Target, a non-specific lipid-transfer protein from Phaffomycetaceae: MSFKSEPIFKEIATQLTTNTKLTKNLIDKTKSVIVFNLKNKSGSKAWKLDLKNDGKLSEANESDLNNSDLVITMKDLDFKKLVEGKSNSQKLFLGGKLKIKGDVIKAANIETILKSLRPQKAKL

Starting binder, a nanobody (VHH): EVQLVESGGGLVQPGRSLTLSCAASGFTVSKAGMGWYRQAPGKQRELVAAIGGGSLLKADSVKGRFTISRDNAKNSIYLQMNSLRPEDTALYYCAAYLRTNDLMYWGQGTQVTVSS

A model of the two together, with the target as the first chain:
């Protein structure tokens, strides 16, 4: 069963490999390993965004959930809305739809990081 | 009617402490996202600390000095501010987010001034 965020993470992975200047800039600014633990009705899927070492996106394993700088837990659909600009991280947090484990201070930047990694949609 | 009433602000010397209080009515604080924001002169309103879904969020500028807490019996939240600095001078607002109507509610603010 697929997650609606899967195409979004594929875009992010492509951007990280093709835009090396952006990737290095994000590593320098973020210096954190971030895990997105996303949930739907069928279960959960986690993604590791390494903005500390190699600037790569991968599926997260159990070790990554316990050894990352920041773990963000939310519904898959809420993540899609956040990345599409149809929601904001502050309201999601206050509403209990975005849960944070780890470096809670850096969570305020996650919306900006995700937006910078999505290619702007083609006009037309 | 949703109301948030802040209190506890004032003029204090650097290094001292203050406790801000926010009494809520018209909703139950345990069922809302709650936070403290501040706005210094000429600056944008910024989040100081918040409680949402059992998680805490704090601004980096207040790390280790400010603590948000909630008292469900008094339907109130608090901000304990220790080791105050002149840059903490601001109008401090209590805020509530209610999922039922997707609205943020704000108090009128309480002034905190940290000066020698």
């Amino acid at each position: 069963m697929s997650f609606k965020s899967e195409p979004i993470f594929k875009e992010i992975a492509t951007q990280l490999t093709t835009n090396t200047k952006l990737t290095k800039n994000l590593i320098d600014k973020t210096k954190s390993v971030i895990v997105f633990n996303l949930k739907n009705k069928s279960g959960s899927k986690a993604w590791k965004l390494d903005l500390k070492n190699d600037g790569k996106l991968s599926e997260a394993n159990e070790s990554d959930l316990n050894n990352s700088d920041l773990v963000i837990t939310m519904k898959d659909l809420d993540f899609k809305k956040l990345v599409e600009g149809k929601s904001n991280s502050q309201k999601l947090f206050l509403g209990g739809k975005l849960k944070i484990k780890g470096d809670v201070i850096k969570a305020a930047n996650i919306e900006t990081i995700l937006k910078s990694l999505r290619p702007q949609k083609a006009k037309l | 009617e949703v109301q948030l009433v802040e209190s506890g602000g004032g003029l204090v010397q650097p290094g001292r402490s203050l406790t801000l209080s926010c009494a809520a009515s018209g909703f139950t604080v345990s069922k809302a996202g709650m936070g403290w924001y501040r706005q210094a002169p000429g600056k944008q309103r910024e989040l100081v600390a918040a409680i949402g879904g059992g998680s805490l969020l704090k601004a980096d500028s207040v790390k280790g000095r400010f603590t948000i807490s909630r008292d469900n019996a008094k339907n109130s939240i608090y901000l304990q501010m220790n080791s105050l600095r002149p840059e903490d001078t601001a109008l401090y607002y209590c805020a509530a987010y209610l999922r039922t109507n997707d609205l943020m509610y704000w108090g009128q603010g309480t002034q905190v001034t940290v000066s020698s």

The site combines target helix residues, including Q90, K91, F93, L94, V104 and I105, with a strand at K99 to K101. At the start, the binder's CDR2 rests against target F93, its CDR3 covers target K91, L94 and G95, and its framework reaches target Q90 and I105. Numbering is sequential along each chain and follows no antibody scheme. All structures and outcomes come from comparing computed models, with nothing measured.

## Trial 1: L57->I

Q: Is L57->I predicted to compromise binding relative to the starting design?

A: Yes, it compromises predicted binding. Binder L57, in CDR2, lies against target F93. Isoleucine is similarly hydrophobic but branches closer to the backbone, which may fit poorly here, though the variant cannot be placed reliably. The start remains the reference, meaning the best design so far, on which each mutation is made.

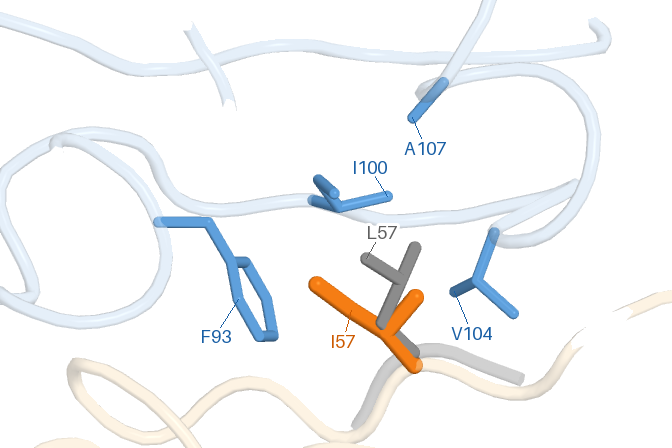
L57->I overlaid on the earlier pose, with the old side chain gray, the new one orange, and target F93, I100, V104 and A107 blue. Dashes in these pictures mark polar contacts in a single prediction; a bond that most other predictions lack is treated as absent in the text.

## Trial 2: S55->L

Q: Would S55->L hurt the binder's modelled grip on the target?

A: Yes, it would greatly weaken predicted binding. Binder S55, in CDR2, touches target F93, while the leucine variant has no dependable placement. Despite the neighbouring aromatic ring, this position may need a polar side chain. The reference keeps serine.

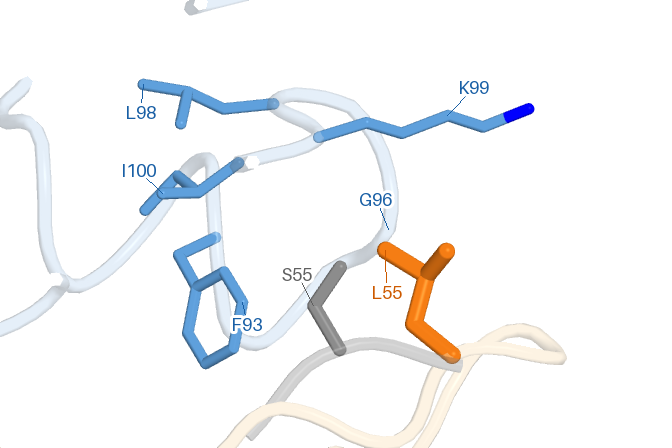
S55->L beside target F93, G96, L98, K99 and I100.

## Trial 3: D102->W

Q: In the model, does D102->W tighten or loosen the complex?

A: It loosens the modelled complex sharply. Binder D102, in CDR3, only grazes target K91, and the tryptophan's contacts are uncertain. Replacing a negative charge near lysine with a bulky ring may sacrifice an attraction or crowd the loop. Aspartate stays.

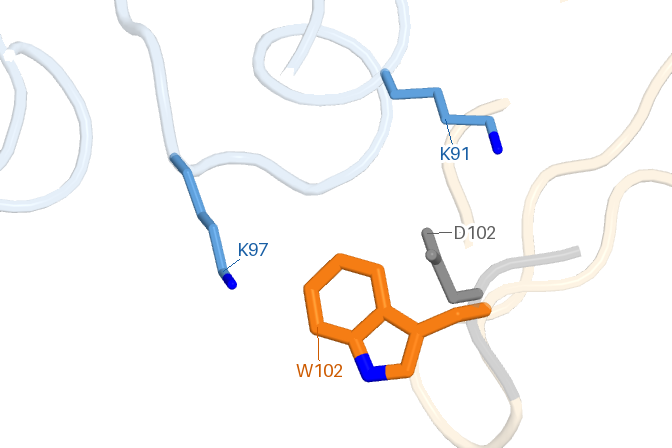
D102->W overlaid on the earlier pose, near target K91 and K97.

## Trial 4: S55->Q

Q: Is S55->Q expected to be deleterious to binding?

A: No, it is predicted to be advantageous. Glutamine keeps serine's contact with target F93, reaches target K99 and hydrogen-bonds to the backbone of target I100. Its length and amide tip seem suited to reaching the strand's polar backbone. Elsewhere, binder D102 gains a salt bridge with target K91. This variant becomes the reference.

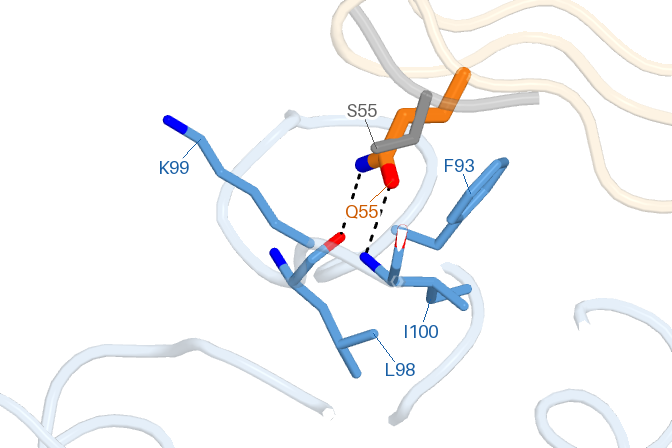
S55->Q beside target F93, L98, K99 and I100.

## Trial 5: M104->W

Q: Does M104->W compromise predicted binding relative to the reference?

A: Yes, it does. At this CDR3 position, both methionine and tryptophan contact target K91 and L94. Binder R99 gains contact with target K97, but a backbone hydrogen bond between binder D102 and target K91 disappears. The rigid ring may displace the loop where flexible methionine adapts. Methionine stays.

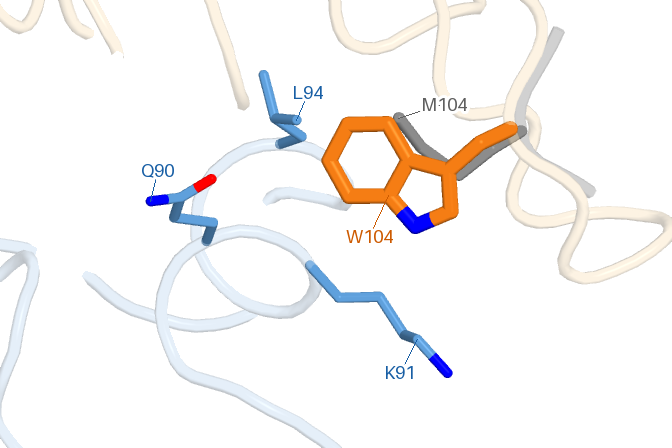
M104->W with target Q90, K91 and L94.

## Trial 6: L57->K

Q: Would L57->K be expected to hurt the binder's hold on the target?

A: Yes, predicted binding would be much weaker. In the reference, binder L57 nestles among target F93, I100 and V104. The lysine variant yields no trustworthy arrangement, plausibly because burying a charge in this hydrophobic patch is costly. The mutation is dropped.

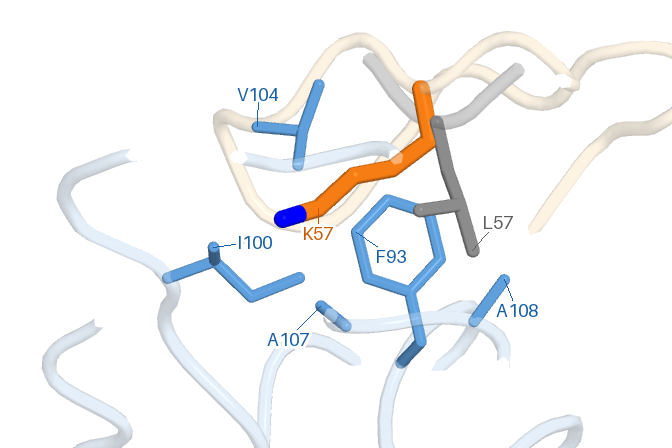
L57->K overlaid on the earlier pose, among target F93, I100, V104, A107 and A108.

## Trial 7: G33->Y

Q: Does G33->Y tighten or loosen the computed complex?

A: It loosens the computed complex greatly. Binder G33, in CDR1, lies just within reach of target L94. With tyrosine the binding geometry is unresolved, and a reasonable inference is that a large ring has no room here. Glycine stays.

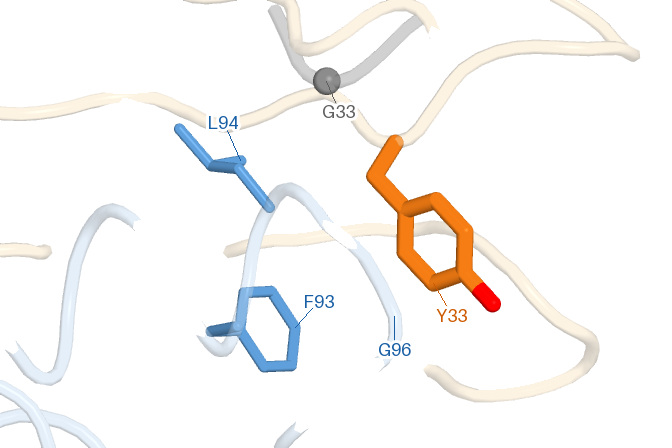
G33->Y near target F93, L94 and G96.

## Trial 8: L57->I

Q: With binder Q55 in place, is L57->I deleterious to predicted binding?

A: No, this time the prediction improves. Where leucine contacts target F93, I100 and V104, isoleucine keeps F93 and V104. Binder Q55 now leans on target I100, and binder M104 reaches target Q90.

Only S55->Q separates this background from that of trial 1, so the mutation's effect depends on its neighbour. Glutamine may anchor the loop and cover the surface that isoleucine leaves. The new reference carries S55->Q/L57->I.

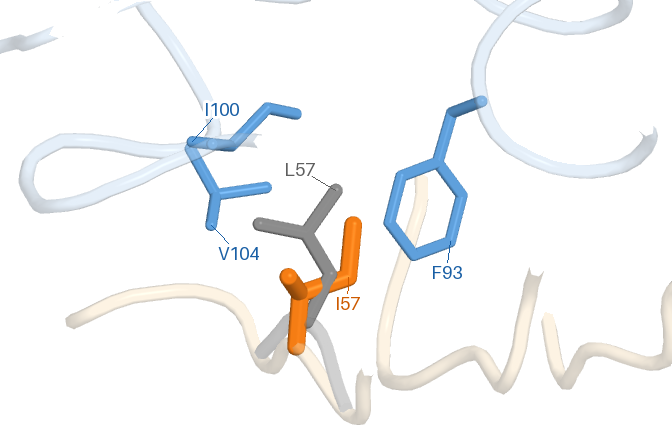
L57->I with the old binder overlaid on the new pose, beside target F93, I100 and V104.

## Trial 9: M104->F

Q: Is M104->F predicted to compromise binding compared with the reference?

A: Yes, predicted binding suffers. Phenylalanine retains methionine's contacts with target Q90, K91 and L94, but the backbone hydrogen bond between binder D102 and target K91 is lost. Tryptophan brings the same loss, which suggests that aromatic rings here disturb CDR3. Methionine stays.

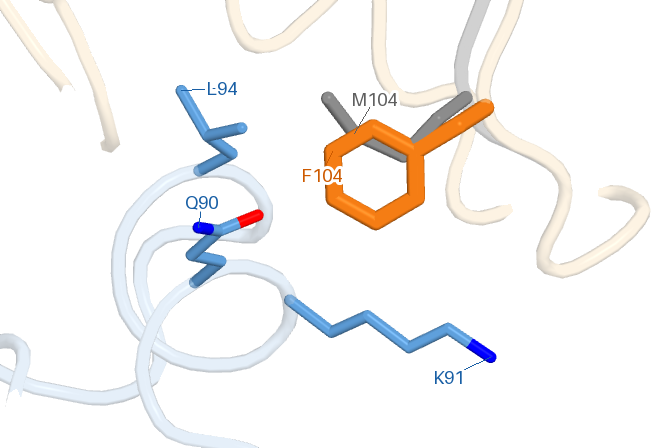
M104->F with target Q90, K91 and L94.

## Trial 10: G52->S

Q: Would G52->S hurt the binder's predicted grip?

A: No, it would improve it. Binder G52, in CDR2, only brushes target F93, L94 and G96. Serine sits against F93 and L94 and hydrogen-bonds to the backbone of both, a role that suits a small hydroxyl-bearing side chain.

The pose also shifts. Binder G33 gains a backbone-to-backbone hydrogen bond with target L94, binder L47 meets target Q90, and binder L56 takes over from I57 against target V104. Binder A59 leaves target I105, while binder D60 moves away from the like charge of target D103. The benefit probably reflects both the new bonds and this reseating. The reference becomes G52->S/S55->Q/L57->I.

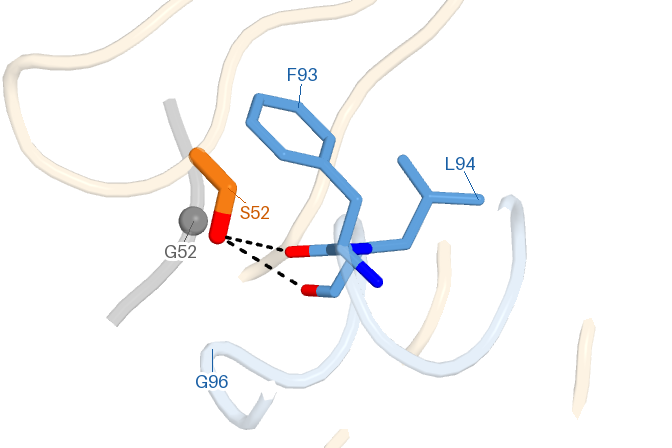
G52->S beside target F93, L94 and G96.

## Trial 11: M34->Y

Q: In the model, does M34->Y make the complex tighter or looser?

A: The modelled complex is much looser. Either residue at this CDR1 position has only marginal contact with target L94, so the effect appears indirect. Binder I57 regains target V104, but binder G33 loses its hydrogen bond to target L94, and binder Q55 and L56 lose their packing against target I100 and V104, respectively. Tyrosine may distort the support beneath the loops. Methionine stays.

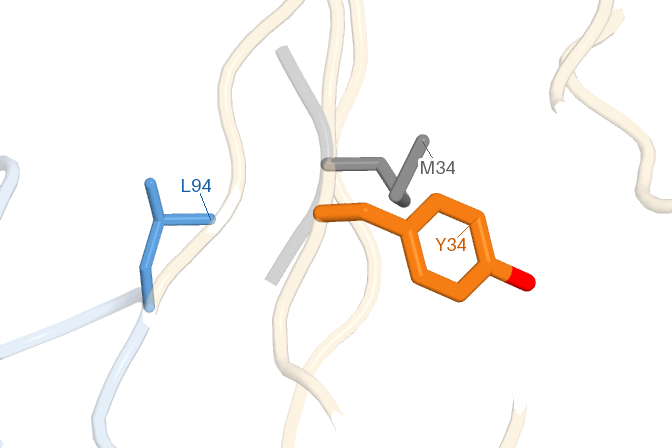
M34->Y near target L94.

## Trial 12: A50->F

Q: Is A50->F deleterious to computed binding?

A: Yes, severely. Binder A50, in CDR2, sets its methyl group against target F93. The variant cannot be positioned with confidence, perhaps because a second ring overfills the space. Alanine stays.

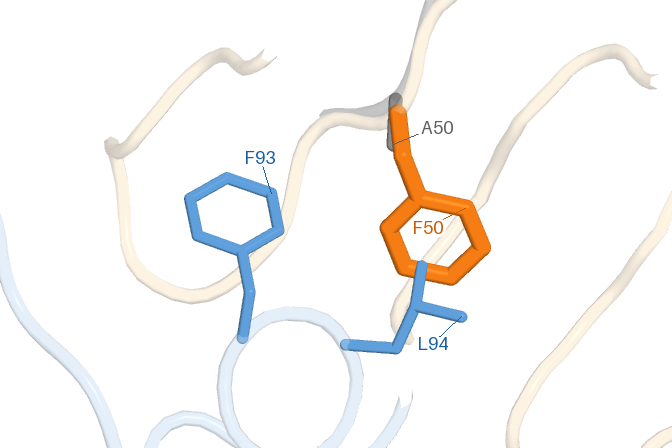
A50->F overlaid on the earlier pose, near target F93 and L94.

## Trial 13: A50->D

Q: Does A50->D compromise modelled binding relative to the reference?

A: Yes, by a wide margin. Alanine's contact with target F93 again gives way to an uncertain complex. Aspartate is much smaller than phenylalanine, but its charge is probably hard to bury against a nonpolar ring. Together, the two mutations suggest a need for something both small and uncharged. The reference is unchanged.

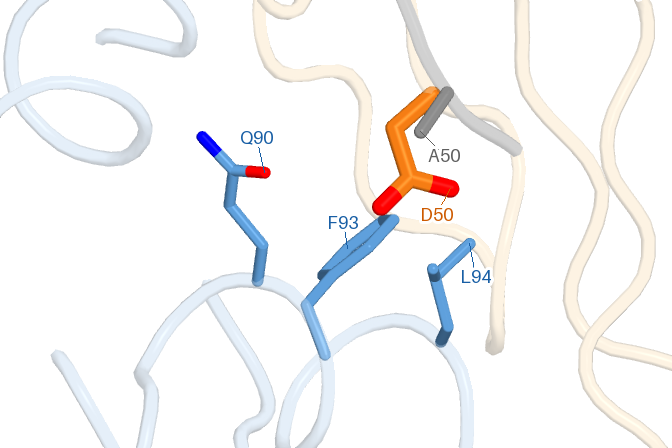
A50->D overlaid on the earlier pose, near target Q90, F93 and L94.

## Trial 14: L56->I

Q: Would L56->I hurt the binder's grip in the model?

A: No, predicted binding should hold about steady. Binder L56, in CDR2, rests on target V104, whereas isoleucine merely skims target F93, I100 and V104. Close packing by this side chain therefore seems dispensable. The reference keeps leucine.

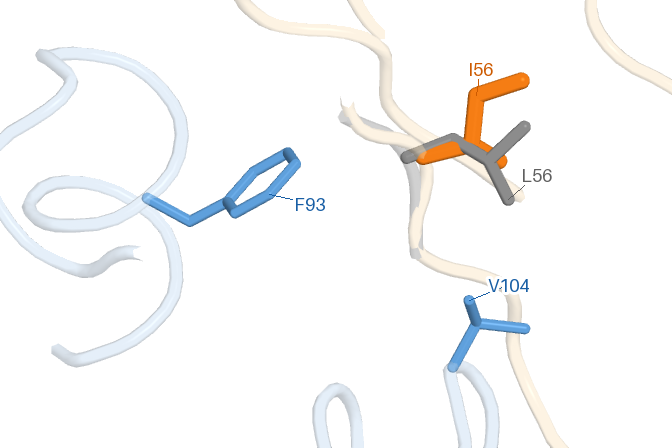
L56->I with target F93 and V104.

## Trial 15: I51->L

Q: Does I51->L tighten or loosen the predicted complex?

A: Neither; it fares about the same. Binder I51, in CDR2, hardly reaches target F93, and leucine is similarly peripheral to target F93 and L94. A conservative swap with so little contact plausibly changes little. Isoleucine stays.

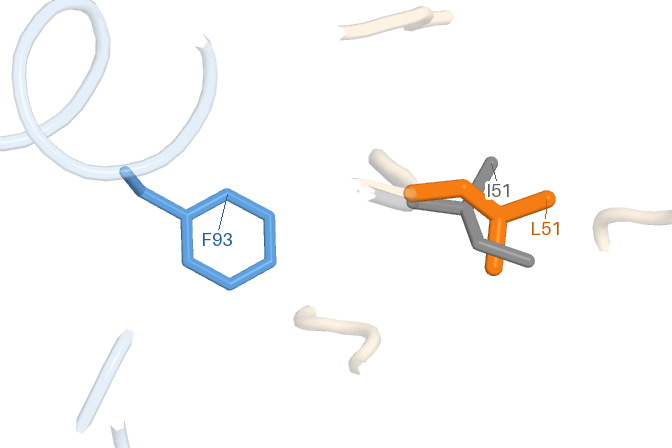
I51->L near target F93.

## Trial 16: G33->M

Q: Is G33->M predicted to be deleterious to binding?

A: Yes, strongly so. In the reference, the backbones of binder G33 and target L94 share a hydrogen bond, while the methionine variant has no reliable binding geometry. Flexible methionine fares badly, as does rigid tyrosine, suggesting that bulk blocks this close approach. Glycine stays.

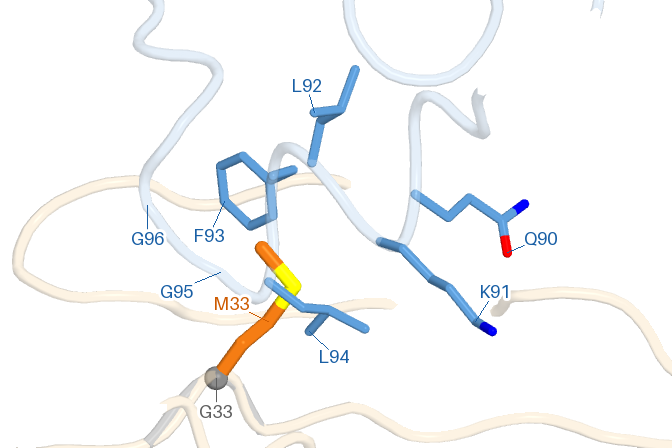
G33->M overlaid on the earlier pose, beside target Q90 through G96.

## The best design and what the target wants

The best design carries G52->S/S55->Q/L57->I. It has a confidently modelled interface and is predicted to bind far better than the start.

Final sequence: EVQLVESGGGLVQPGRSLTLSCAASGFTVSKAGMGWYRQAPGKQRELVAAISGGQLIKADSVKGRFTISRDNAKNSIYLQMNSLRPEDTALYYCAAYLRTNDLMYWGQGTQVTVSS

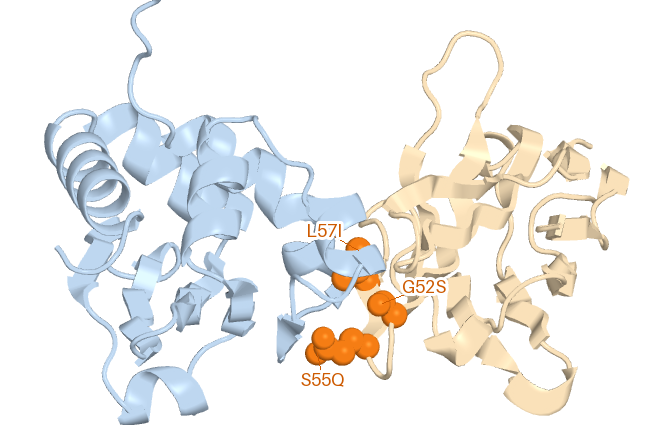
The whole final complex, with the target pale blue, the binder pale orange and the side chains that differ from the start as orange spheres.

The predictions favor a binder that surrounds target F93 and L94 and hydrogen-bonds to the nearby backbone. CDR2 does much of this, with small, nonpolar A50 against target F93, small, polar S52 at the backbone of target F93 and L94, and the longer amide of Q55 at the backbone of target I100. Binder position 57 favors a hydrophobic side chain, with isoleucine ahead of leucine once Q55 is present. In the final model it contacts target F93, A107 and A108.

Around this centre, the models favor glycine at binder position 33, flexible methionine at 104 and aspartate at 102. Binder Y97 and R99 cover target G95, Y37 and L47 meet target Q90, and K58, D60 and K63 meet target I105, although alternatives at these positions are untested. Binder positions 51 and 56 tolerate exchanging leucine and isoleucine.

The predictions argue against bulk at binder positions 33 and 50, aspartate at 50, leucine at 55, lysine at 57, and the aromatic replacements tried at 34, 102 and 104.